Researcher: The target is an anti-sigma factor antagonist from Cyanobacteriota.

Target sequence: MLTNLASPEISLVRLQGEFNASNAAALQTQLTSVVQSSIPSTVLVDMEKVNFLDSAGLMALVSAMSLAHRLNRRFSLCGVSPSIRIIFEITQLDRVFELFETRAEFEALLS

Starting minibinder sequence: SRRREVREFLRDFFEDSREIRRALRRGGSADEIRRYLIRFLRDFIDNLRWMLENMDLSDRIRRFLERQVERQEARLERLERAAQ

Modeller: All the structures and outcomes here are computed, and none is an experimental measurement.

Researcher: The first variant makes M55Y and I61Y. The binder's Met55 rests against target Ser63, and its Ile61 against target Met65, Ser66 and His69. What happens?

Modeller: Predicted affinity falls sharply, and no reliable binding arrangement emerges. Either tyrosine may be too bulky for its site. The starting design remains the reference.

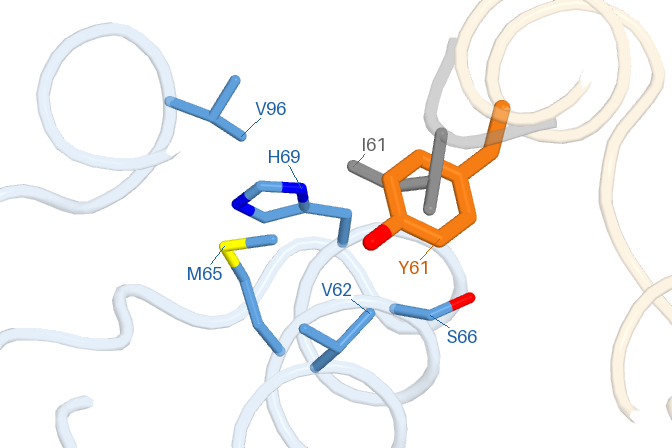
I61Y near target Met65, Ser66 and His69, with the old side chain gray, the new one orange and target residues blue. In every panel, a dashed line is a polar contact in that particular model; the discussion ignores those that don't recur across predictions.

Researcher: What about F14M, D43E and F44Y? Binder Phe14 contacts target Ile90, binder Asp43 grazes target Ser55, and binder Phe44 lies against target Ser55, Leu58 and Thr91.

Modeller: This variant comes out behind in the prediction, and its placement is uncertain. Burying a tyrosine hydroxyl beside target Leu58 could be costly, though the other mutations may contribute.

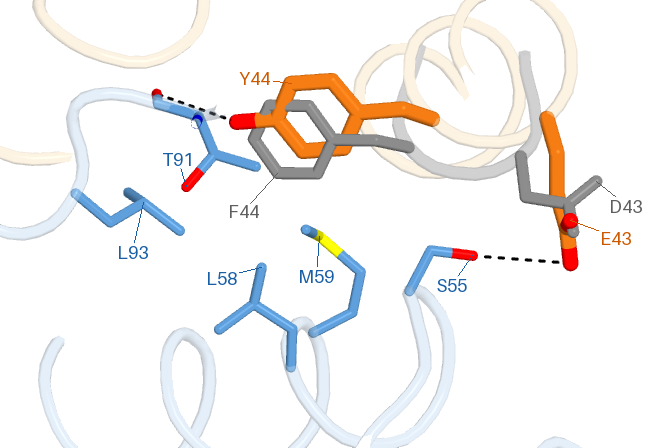
F44Y and D43E with target Ser55, Leu58 and Thr91.

Researcher: R3M replaces a first-helix arginine that has no lasting contact with the target.

Modeller: It is much less likely to bind, by the model, which cannot dock it convincingly. The contacts don't explain why.

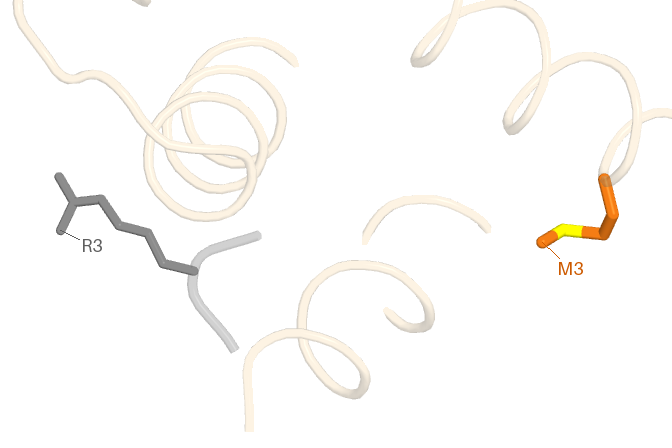
R3M, overlaid on the reference's pose, with no target residue near enough to draw.

Researcher: Binder Asp56, in a loop, makes a salt bridge and a backbone hydrogen bond with target Arg70. How does D56R fare?

Modeller: It gives a predicted loss. The new arginine keeps the backbone bond and lies against target Arg70, but like charges replace the salt bridge, a plausible cause. Binder Ser17 also loses its hydrogen bond to target Glu89.

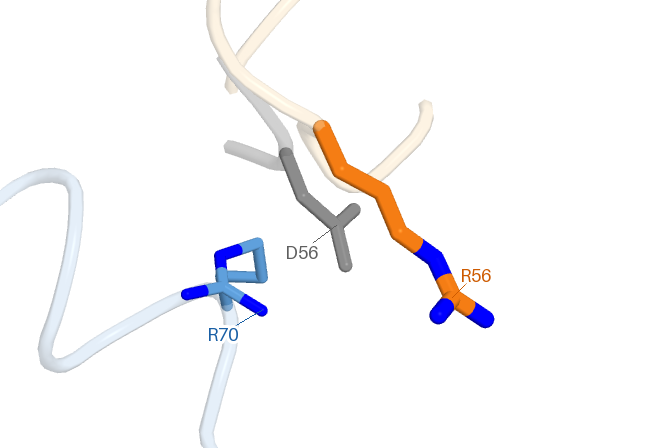
D56R beside target Arg70, with the old binder overlaid on the new pose.

Researcher: L37Y and F40L are both in the third helix. Binder Leu37 touches target Ile90, while binder Phe40 sits against target Asp54, Ser55, Ile87 and Thr91.

Modeller: The pair is predicted to destabilize the complex severely, leaving no trustworthy pose. Leucine may underfill the ring's space, or tyrosine may crowd target Ile90.

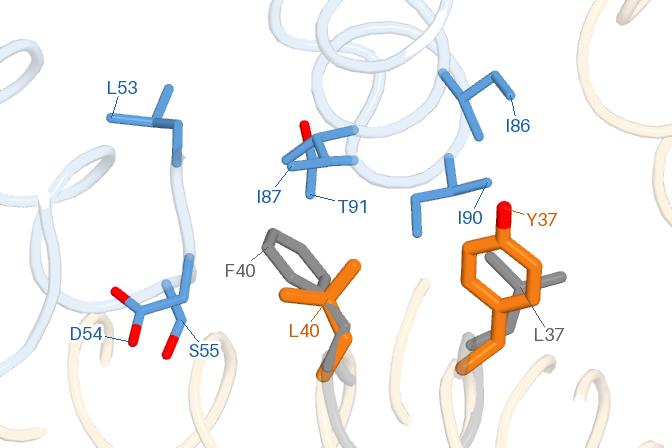
F40L and L37Y near target Ser55, Ile87, Ile90 and Thr91.

Researcher: And F40N alone, changing that same ring?

Modeller: Predicted affinity falls, and the model settles on no clear arrangement. This isolates binder Phe40: a small polar amide probably cannot replace its broad nonpolar face against target Ile87.

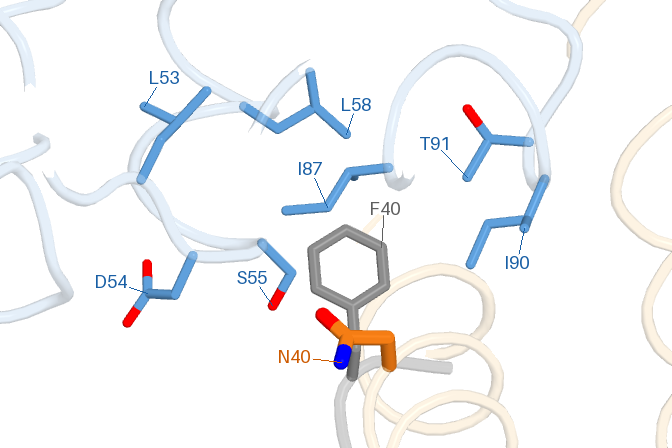
F40N among target Ser55, Leu58, Ile87 and Thr91.

Researcher: Now take R18P, L48A and D56P. Binder Arg18 has a salt bridge and backbone hydrogen bond with target Glu89, but sits near the like-charged target Arg85. Binder Leu48 has no persistent target contact, and binder Asp56 pairs with target Arg70.

Modeller: That is a large predicted gain, and the variant becomes the reference. Binder Pro18 only brushes target Glu89, binder Ala48 brushes target Met59, and binder Pro56 nestles against target Arg70. Binder Arg60 now meets target His69, and binder Arg71 hydrogen-bonds to target Ile90's backbone.

Proline restricts the backbone, so it may steady the second helix's start and the loop, and removing binder Arg18 may relieve repulsion. No single mutation can be credited, but both salt bridges appear dispensable.

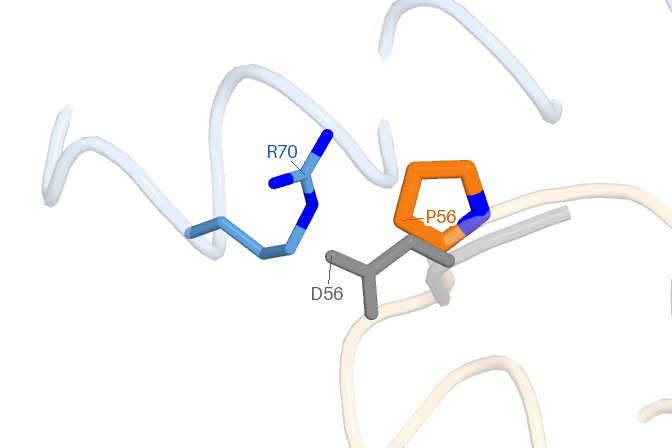
D56P next to target Arg70.

Researcher: L65D changes a fourth-helix leucine that only skims target Met59.

Modeller: The variant comes out far behind in the prediction. The aspartate makes no regular target contact. The leucine may support the binder's own hydrophobic packing, which a charge would disrupt.

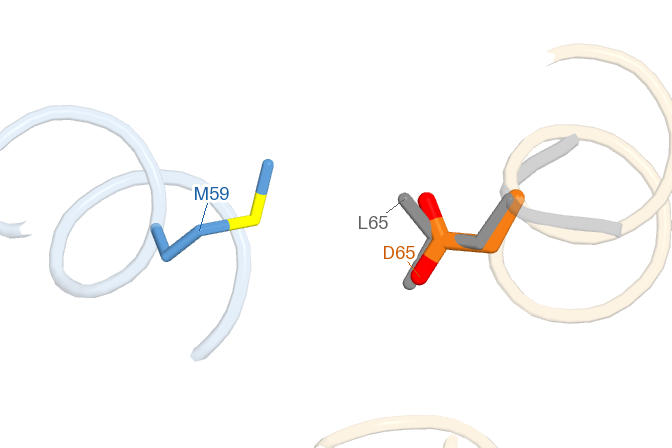
L65D near target Met59.

Researcher: What do L41F and M55S do? Binder Leu41 just reaches target Ile90, and binder Met55 leans on target Ser63.

Modeller: Together they make binding less likely, by the model. Binder Phe41 presses on target Ile90 and binder Gln68 on target Gln92, but binder Ser55 makes no lasting contact. The binder's Glu19, Leu37 and Ile20 come away from target Pro82, Ile90 and Ile86, respectively. The ring may displace its neighbours, or losing methionine may matter.

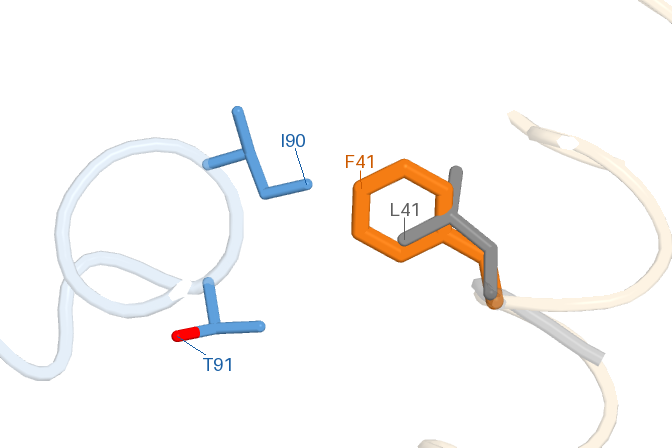
L41F beside target Ile90 and Thr91.

Researcher: Consider L37V with F40D. In this reference, binder Leu37 and Phe40 both contact target Ile90, and the ring keeps its earlier partners.

Modeller: Predicted affinity drops steeply. Binder Val37 still meets target Ile90, but binder Asp40 hardly reaches target Ile87 and Ile90, and binder Phe44 leaves target Leu58. A short, charged side chain probably suits this greasy patch poorly, though the valine may share responsibility.

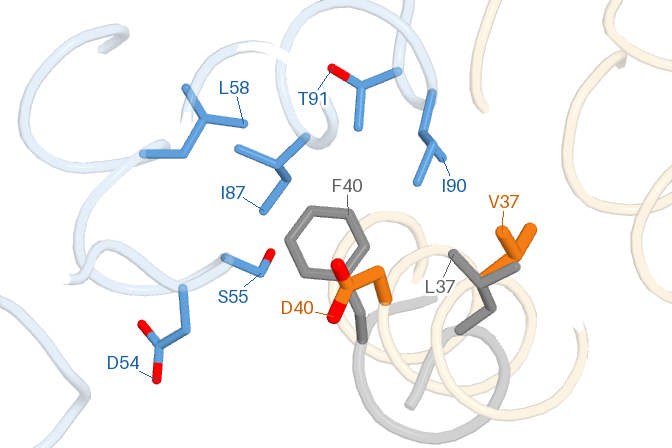
F40D and L37V near target Leu58, Ile87 and Ile90.

Researcher: Next come P18E, L57N and R71H. Binder Pro18 brushes target Glu89, and binder Leu57 brushes target Ser66 and Arg70. Binder Arg71 lies along target Gln92 and bonds to target Ile90's backbone.

Modeller: The result is a predicted loss. Binder Glu18 has no steady partner, and binder Asn57 keeps the same faint contacts. Binder His71 only grazes target Gln92, probably too short for the backbone bond, and binder Arg60 leaves target His69. Giving up proline's rigidity could also contribute.

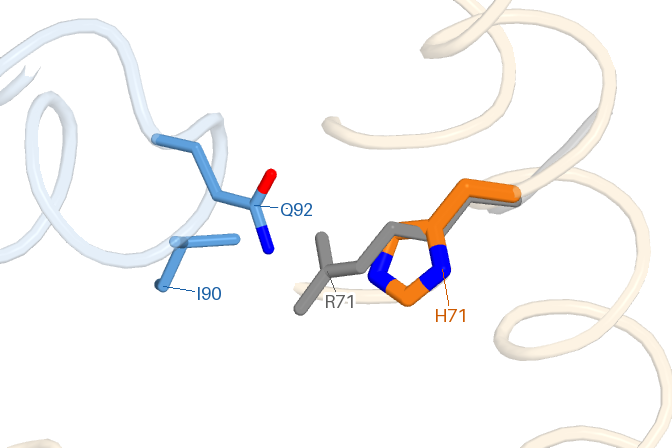
R71H with target Ile90 and Gln92.

Researcher: R11E reverses the charge of a binder residue with no sustained target contact.

Modeller: Predicted affinity is essentially unchanged, so the reference stays. The glutamate also stays clear of the target, which may explain the tolerance. Hydrogen bonds from binder Ser17 to target Glu89 and binder Arg71 to target Ile90 disappear without evident cost.

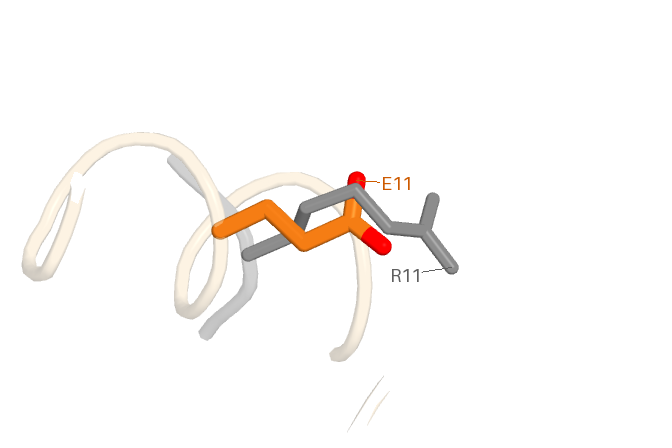
R11E, with no target residue close enough to show.

Researcher: How about L65S, at the binder leucine skimming target Met59?

Modeller: It is predicted to destabilize the complex. Serine makes no stable target contact, binder Met51 leaves target Ser63, and binder Ile61 shifts from target His69 to Met65. The milder loss than with aspartate fits a site that prefers a hydrophobic residue and especially dislikes negative charge.

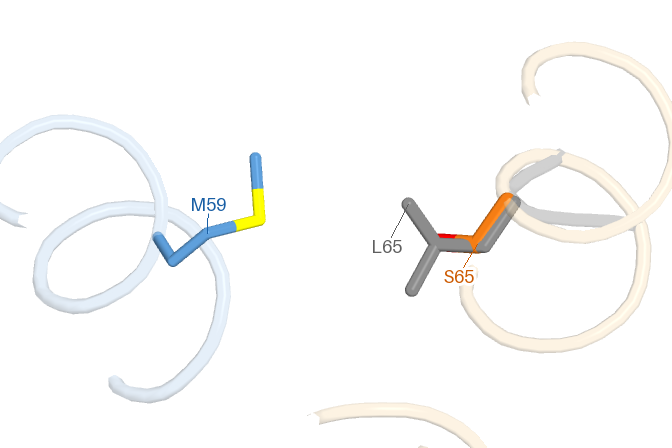
L65S near target Met59.

Researcher: L37M and F40L again change binder Leu37, on target Ile90, and binder Phe40, which spans target Asp54, Ser55, Ile87, Ile90 and Thr91.

Modeller: The predicted loss is large. Binder Met37 holds target Ile90, but binder Leu40 covers only target Ile87 and Ile90. Binder Phe44 slips off target Leu58, and binder Asn47 loses its hydrogen bond to target Ser55. Hydrophobicity alone seems insufficient at position 40, although the methionine's effect isn't separated.

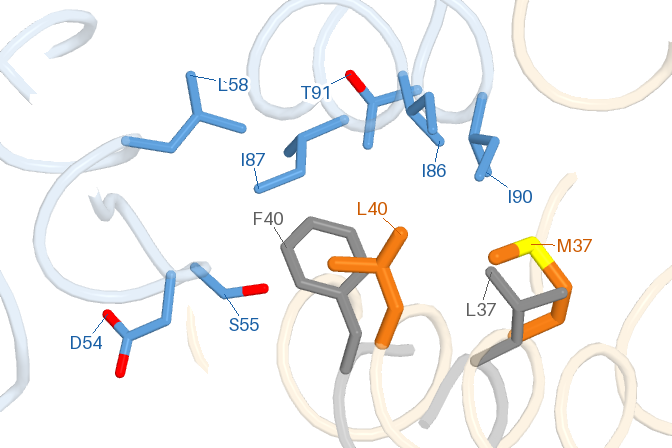
F40L and L37M among target Ser55, Ile87, Ile90 and Thr91.

Researcher: What of L57Q, Q68L and R75I? Binder Leu57 lightly touches target Ser66 and Arg70. Binder Gln68 hydrogen-bonds to target Gln92, and binder Arg75 to target Ile90's backbone.

Modeller: By the model, binding becomes far less likely, with no dependable pose. Leucine and isoleucine side chains cannot make those hydrogen bonds, a possible cause, though L57Q may also matter.

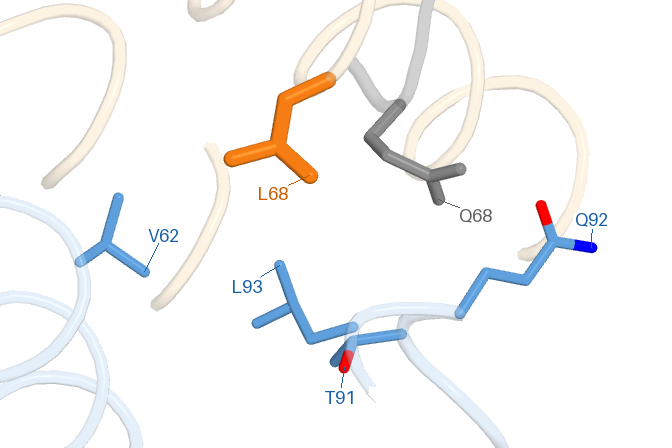
Q68L near target Thr91, Gln92 and Leu93.

Researcher: F14L changes a binder ring that now only grazes target Ile90.

Modeller: Predicted affinity rises, and this becomes the reference. The leucine has no consistent target contact, and binder Ile61 loses its contact with target His69. The contacts don't account for the gain; leucine may fit the binder's own helices better.

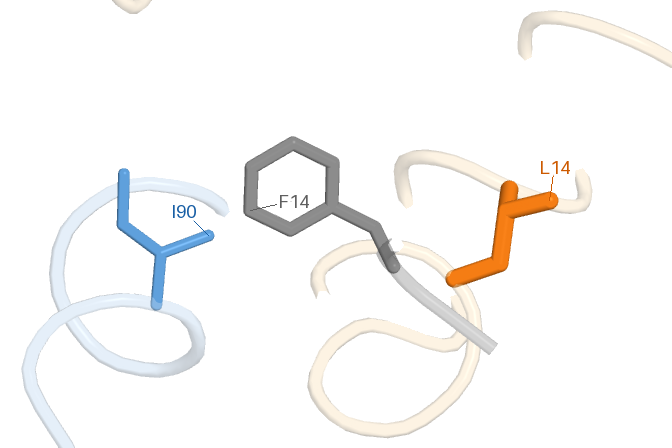
F14L near target Ile90.

Researcher: And I20L with N47D? Binder Ile20 rests on target Ile86. Binder Asn47 hydrogen-bonds to target Ser55 and lies against target Met59.

Modeller: The pair comes out ahead in the prediction and is carried forward. Both new residues keep those contacts, while binder Leu37 leaves target Ile90 and binder Met55 leaves target Ser63. Aspartate may accept the serine's hydrogen bond more strongly, or leucine may favor the helix; their contributions aren't separated.

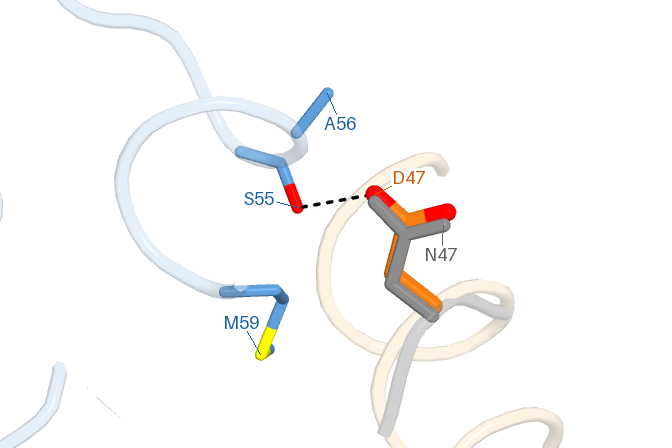
N47D with target Ser55, Ala56 and Met59.

Researcher: Which design is best overall?

Modeller: That last variant, carrying F14L, R18P, I20L, N47D, L48A and D56P. It is far more likely to bind than the start, by the model, and its interface is confidently predicted.

Final sequence: SRRREVREFLRDFLEDSPELRRALRRGGSADEIRRYLIRFLRDFIDDARWMLENMPLSDRIRRFLERQVERQEARLERLERAAQ

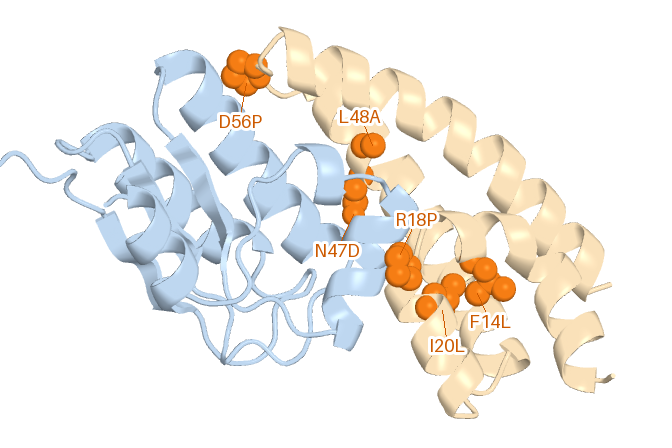
The final complex, with the target pale blue, the binder pale orange and side chains that differ from the start as orange spheres.

Researcher: What does this target want from a binder?

Modeller: The predictions favor a hydrophobic centre. Binder Phe40 covers target Leu58, Ile87, Ile90 and Thr91, with binder Phe44 alongside on target Leu58 and Met59. Further nonpolar contacts come from binder Leu20 on target Ile86, binder Met51 on target Met59 and Val62, binder Ile61 on target Met65, and binder Phe64 on target Leu93 and Val96.

Around that centre, the favored design has hydrogen-bonding side chains: binder Asp47 for target Ser55, binder Gln68 for target Gln92, and binder Gln72 and Arg75 for target Ile90's backbone. Binder positions 14 and 65 do well with leucine, and 18 and 56 with proline, although those prolines are favored only as part of a group.

The predictions argue against smaller or polar residues at binder position 40, polar ones at 65, arginine facing target Arg70, and assuming that a residue away from the interface, like binder Arg3, is free to change.